Biochemist: The binder covers a strand and the neighboring helices and loops of a probable molybdenum cofactor guanylyltransferase from Acidobacteriota.

The target is: MDIAPVDIAGFILVGGRSSRMGRDKARLPASGGCLATRAAEAAANVCGSVNLVGEPLLYGNLGYPVIPDEIGGCGPLAGITAALAVSKAPWNLILACDMPEAGEDFLKRLLEQVSGAGGADAVIPAGPSGQLEPLCAVYHRRCLPVFRIALDRGTRRIAEALKDVNTVIWTVADARPFQNVNTPEEWRAYAAK

The starting 63-residue minibinder is: MIRVKPSEERMLALFKAVFGDKSKEEVKELFEEVKEDAKRRGLVNLGPIQYLSRMQVLNEKKK

In silico complex, binder last:
């Protein structure tokens, strides 16, 4: 039995203070408004709630609640930890906004893997190269105390923090969902297709 | 689908961070006791978070 959408909370990582340095990819124009709202709309179709994780002064006007990235103030592990700290759902979708091909259909497939993940604390896709995609992944809220310990000890890399929890790796044949957009030029080239 | 678990050595390091007032030997004793109890109950596939929770309960009972 698949997990019902109401039991899953979605969190879109849109950045923090560093995104104010003139490279704000979350606001690059896209269908549905911008990359951030495109990702939030995809997540909203498969989750019972959706929040953005980032600076409320920068992203508070996009139509979604914003969770401040207060813990650490930088780095994606701190963003995931902030999301888990406020979530009331057992399982939590974490999605970076710079993966425009990680749309609704792919997210449904990812969430379907949670049903077979009994005992796991995280469900992480891996592309054909074996590279883990922890910013397009599902975390049980019980990871929270472990990730807090990791942050307190100076860990900033998600892959390192994951070594302290039970992980299910879902190998996918198609790396297209994980394609990043890092610059406005890359996004314009991608969107022109 | 591939399942990856921390090693016992890595789990003990995590547990030592939580039980900072205990020696490594005391933490290991708590962990071993929880492992034996889980075995008696037929509990399988426990992860570090479940072990830690059970260790905290056991530690409170010993007070």
């Amino acid at each position: 039995m698949d997990i019902a959408p109401v039991d899953i909370a979605g969190f879109i990582l849109v950045g923090g203070r560093s995104s104010r340095m003139g490279r704000d990819k979350a606001r690059l124009p896209a269908s549905g408004g911008c990359l951030a709202t495109r990702a939030a709309e995809a997540a909203a179709n498969v989750c019972g709630s959706v929040n953005l994780v980032g600076e409320p002064l920068l992203y508070g006007n996009l139509g979604y609640p914003v969770i401040p990235d207060e813990i650490g103030g930088c780095g994606p592990l701190a963003g995931i930890t902030a999301a888990l700290a406020v979530s009331k759902a057992p399982w939590n979708l974490i999605l970076a906004c710079d993966m425009p091909e990680a749309g609704e259909d792919f997210l449904k497939r990812l969430l379907e893997q949670v049903s077979g993940a009994g005992g796991a604390d995280a469900v992480i896709p891996a592309g054909p190269s074996g590279q883990l995609e922890p910013l397009c992944a599902v975390y049980h809220r019980r990871c929270l105390p472990v990730f807090r310990i990791a942050l307190d000890r100076g860990t900033r890399r998600i892959a390192e923090a994951l070594k302290d929890v039970n992980t299910v790796i879902w190998t996918v044949a198609d790396a297209r969902p994980f394609q990043n957009v890092n610059t406005p030029e890359e996004w314009r080239a991608y969107a022109a297709k | 689908m591939i399942r990856v678990k921390p090693s016992e050595e890595r789990m003990l390091a995590l547990f030592k961070a939580v039980f900072g007032d205990k020696s490594k030997e005391e933490v290991k004793e708590l962990f071993e006791e929880v492992k034996e109890d889980a075995k008696r109950r037929g509990l399988v596939n426990l992860g570090p978070i479940q072990y830690l929770s059970r260790m905290q309960v056991l530690n409170e009972k010993k007070k």

How do they meet?

Structural biologist: The binder's first strand pairs with target T167 and I169, while two binder helices cover the adjacent surface. Every residue numbered above 100 is the target's. All these structures and outcomes are computed, not measured.

Biochemist: The starting design is our template. Binder R3, on the strand, hydrogen-bonds to the backbone of target G116 and G118 and touches V168. Does R3Y help, hurt or do neither?

Structural biologist: Neither, by prediction, so the template stays. Tyrosine keeps the G116 bond and rests against A117 and V168, suggesting the G118 bond is dispensable.

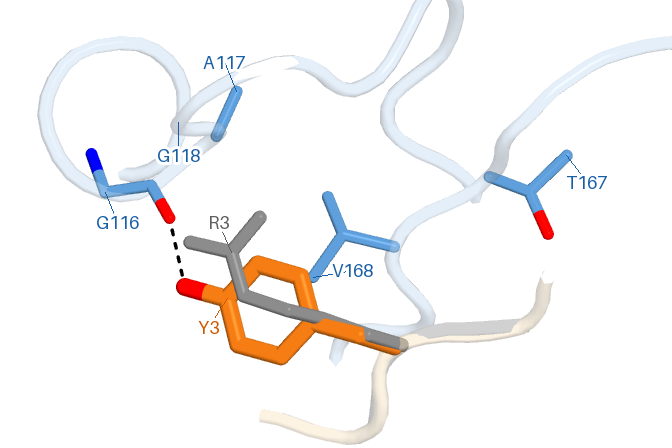
R3Y, with the old side chain gray, the new one orange, and target G116, A117, G118, T167 and V168 blue. Here and below, any dashes link polar atoms that lie close in one sampled model; the description keeps to bonds found in a majority of the models.

Biochemist: Binder Q50, in the third helix, grazes target G119, D121 and R142. Could Q50E cost some grip?

Structural biologist: No, the modelled grip stays as before, and so does the template. Glutamate makes no lasting contact, but there was apparently little to lose.

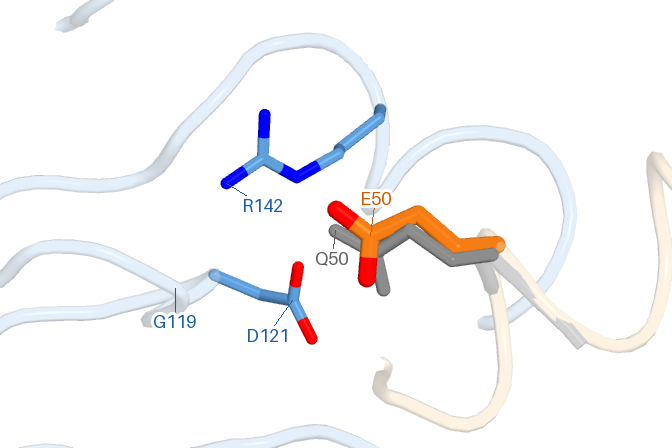
Q50E with target G119, D121 and R142.

Biochemist: Binder I2 pairs backbone to backbone with target I169. Does I2M weaken the interaction?

Structural biologist: Yes, it is predicted to. The variant has no reliable placement, so contacts cannot explain why. Perhaps beta-branched isoleucine supports the strand better.

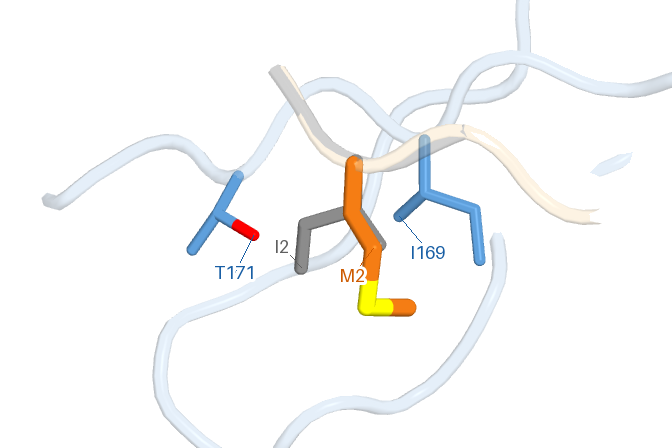
I2M with target I169 and T171.

Biochemist: Binder R10, in the first helix, forms salt bridges with target E160 and D164, hydrogen-bonds to E160's backbone and leans on K163. Does R10L improve or worsen binding?

Structural biologist: It greatly worsens predicted binding, and no convincing bound arrangement emerges. Leucine probably fails because it offers those acidic residues neither charge nor side-chain hydrogen bonds.

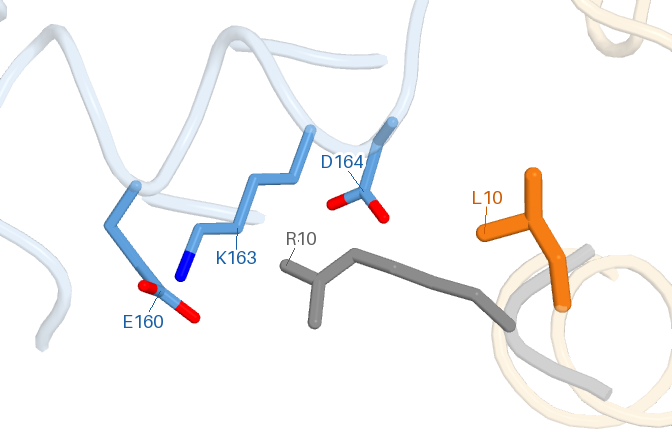
R10L laid onto the template's pose, with target E160, K163 and D164.

Biochemist: Binder L14, on the same helix, sits against target I149. Is L14Y an improvement?

Structural biologist: No, a predicted regression, with the binder's position uncertain. The larger, more polar ring may fit this hydrophobic contact poorly.

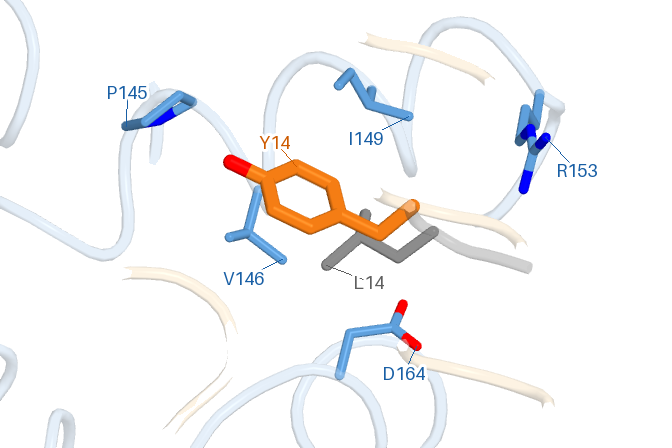
L14Y with target P145, V146, I149, R153 and D164.

Biochemist: Binder I49, in the third helix, lies against target D121, R142 and V146. How do you rate I49S?

Structural biologist: It helps greatly in the prediction and becomes the template. Serine touches R142 and hydrogen-bonds to its backbone, so a small polar group seems to suit this partly charged spot. Elsewhere, binder V18 meets I149, Q50 settles against R142, V4 loses its packing with I169, and R3 trades its G118 backbone bond for A117. The gain may partly reflect this resettling.

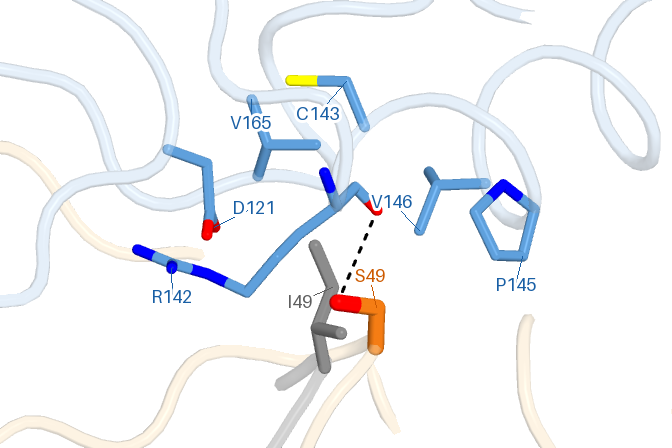
I49S with target D121, R142, C143, P145, V146 and V165.

Biochemist: Binder A13, in the first helix, only brushes target R153. Could A13Q loosen the grip?

Structural biologist: No, the computed grip is about the same, and the template stands. Glutamine also just skims R153, probably too peripheral to matter, although binder P6 loses a contact with N166.

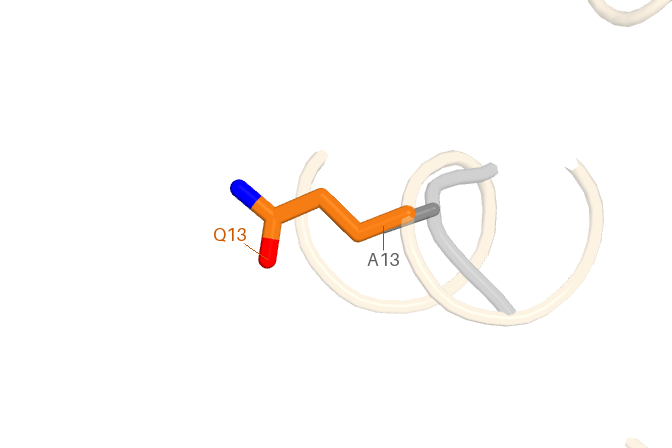
A13Q, with no target residue close enough to draw.

Biochemist: Binder P48, in the third helix, rests on target V165. Does P48V weaken the interaction?

Structural biologist: Yes, the modelled interaction weakens. Valine meets V146 instead, while binder L14 shifts from V146 to D164. Proline's rigid ring may help seat this helix.

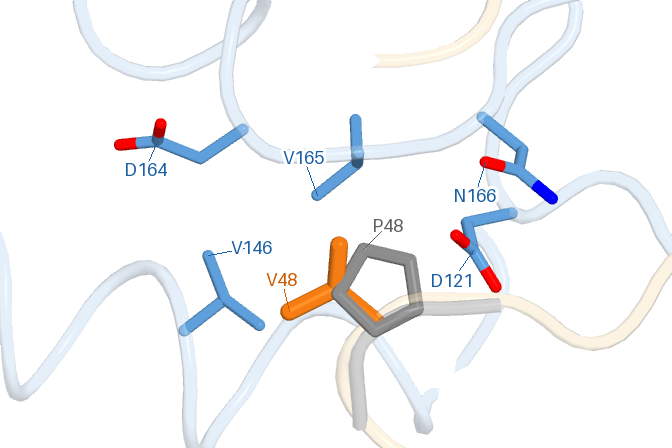
P48V with target D121, V146, D164, V165 and N166.

Biochemist: Further along, binder L52 hardly reaches target I149. Can you tell me whether L52F improves or worsens binding?

Structural biologist: It sharply worsens predicted binding. Phenylalanine finds no stable target contact, and binder L46 loses its backbone hydrogen bond to N166. The ring might disturb the binder's own packing, though the contacts don't establish that.

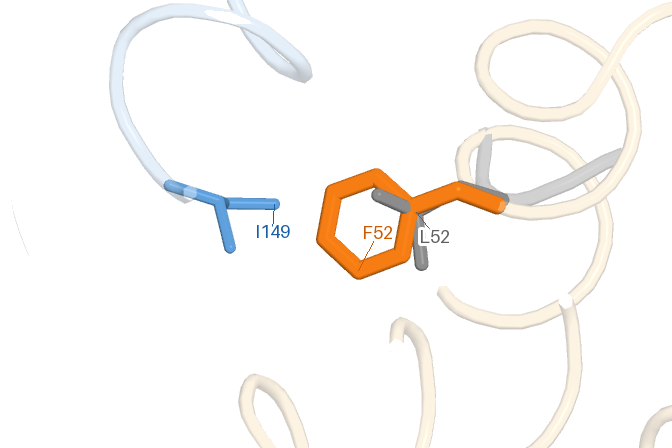
L52F with target I149.

Biochemist: In this template, binder R10 still bridges to target E160 and D164 and touches K163. Does R10N represent an improvement?

Structural biologist: No, a large predicted regression. Asparagine merely grazes K163 and D164. Though polar, it is short and uncharged, so the missing salt bridges are the likely cause.

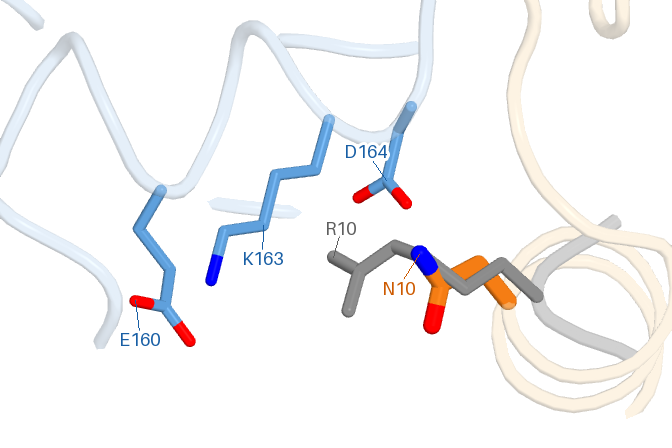
R10N with target E160, K163 and D164.

Biochemist: Binder P6, in the loop after the strand, nestles against target K163, D164, V165 and N166. Is P6Y helpful, harmful or neutral?

Structural biologist: Very harmful, by prediction, leaving no trustworthy pose. Compact proline probably fits this surface and shapes the loop in a way tyrosine cannot.

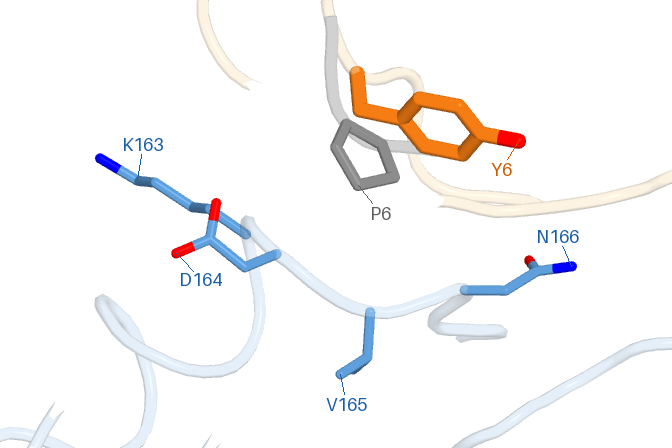
P6Y with target K163, D164, V165 and N166.

Biochemist: Back at binder R10, beside target K163 and paired with E160 and D164, could R10M cost some grip?

Structural biologist: Yes, the predicted grip loosens drastically, with no dependable placement. Methionine is long and flexible but neutral, which suggests that reach without charge is insufficient.

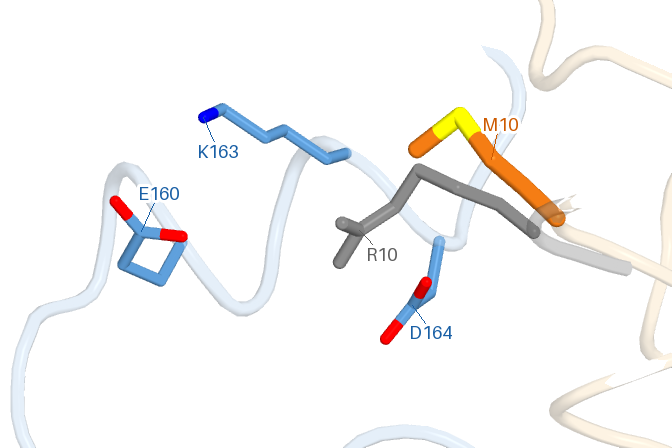
R10M with target E160, K163 and D164.

Biochemist: Binder R3 now hydrogen-bonds to the backbone of target G116 and A117 and touches V168. Does R3K weaken the interaction?

Structural biologist: No, the computed interaction is essentially unaffected, and the template stays. Lysine loses those bonds and only brushes T167 and V168, while binder V4 regains its packing with I169. Again, arginine's bonds look optional here.

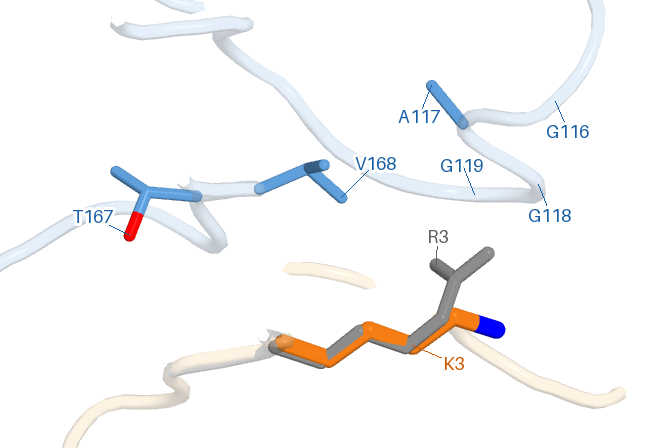
R3K with target G116, A117, G118, G119, T167 and V168.

Biochemist: Binder G47, in the loop before the third helix, makes slight contact with target D121 and N166. Does G47S improve or worsen binding?

Structural biologist: It improves predicted binding and joins I49S in the template. Serine hydrogen-bonds to D121, whose carboxylate is a natural partner for a hydroxyl. That plausibly outweighs binder P6 losing contact with N166.

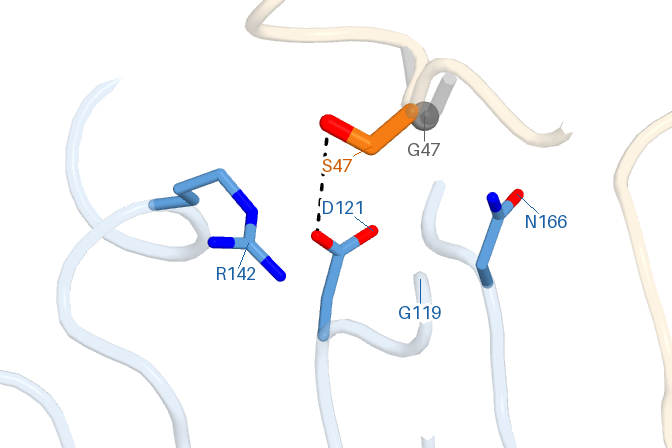
G47S with target G119, D121, R142 and N166.

Biochemist: Binder I2 still shares a backbone hydrogen bond with target I169. Is I2E an improvement?

Structural biologist: No, a predicted regression. Glutamate keeps that bond and adds packing against I169; binder A17 meets R153, and R3 loses its A117 bond. These contacts don't readily explain the decline. Like methionine, glutamate lacks the beta branch that may steady the strand.

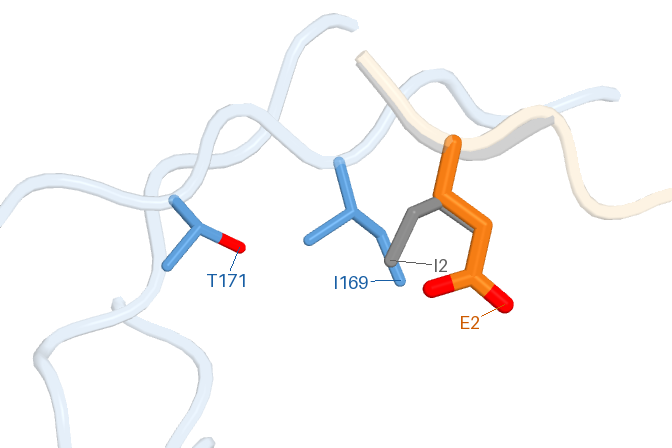
I2E with target I169 and T171.

Biochemist: In the template, binder A17 on the first helix scarcely reaches target I149 and R153. How do you rate A17Y?

Structural biologist: It helps predicted binding, and the edit is kept. Tyrosine lies against I149 and R153 and hydrogen-bonds to D152. Binder R3 exchanges its A117 bond for packing, and L14 leaves V146. The ring probably covers surface alanine cannot, while its hydroxyl suits the acidic neighbor.

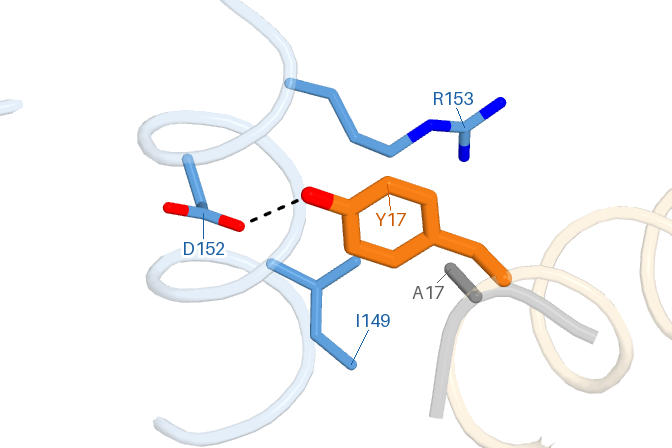
A17Y with target I149, D152 and R153.

Biochemist: Which design is best overall?

Structural biologist: The one carrying A17Y, G47S and I49S, which is predicted to bind far better than the start and has a confidently modelled interface.

Its sequence is: MIRVKPSEERMLALFKYVFGDKSKEEVKELFEEVKEDAKRRGLVNLSPSQYLSRMQVLNEKKK

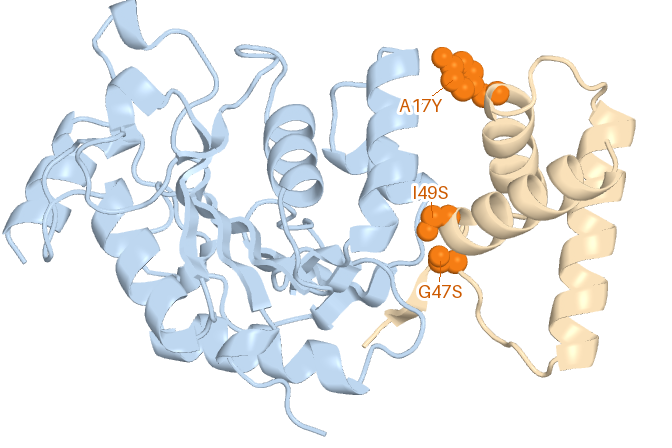
The final complex, with the target pale blue, the binder pale orange, and side chains that differ from the start as orange spheres.

Biochemist: What does this target want from a binder?

Structural biologist: The predictions favor a strand pairing through binder positions 2 and 4 with target I169 and T167, preferably with isoleucine at 2. They favor arginine at 10 facing E160 and D164, prolines at 6 and 48 against V165, and leucine at 14 on I149. They also reward well-placed hydroxyls: serine at 47 for D121, serine at 49 for R142's backbone, and tyrosine at 17 for D152, its ring covering I149 and R153.

Binder positions 3, 13 and 50 tolerate the edits tried. The predictions argue against neutral replacements at 10, giving up either proline, and putting bulky aromatic rings at 6, 14 or 52.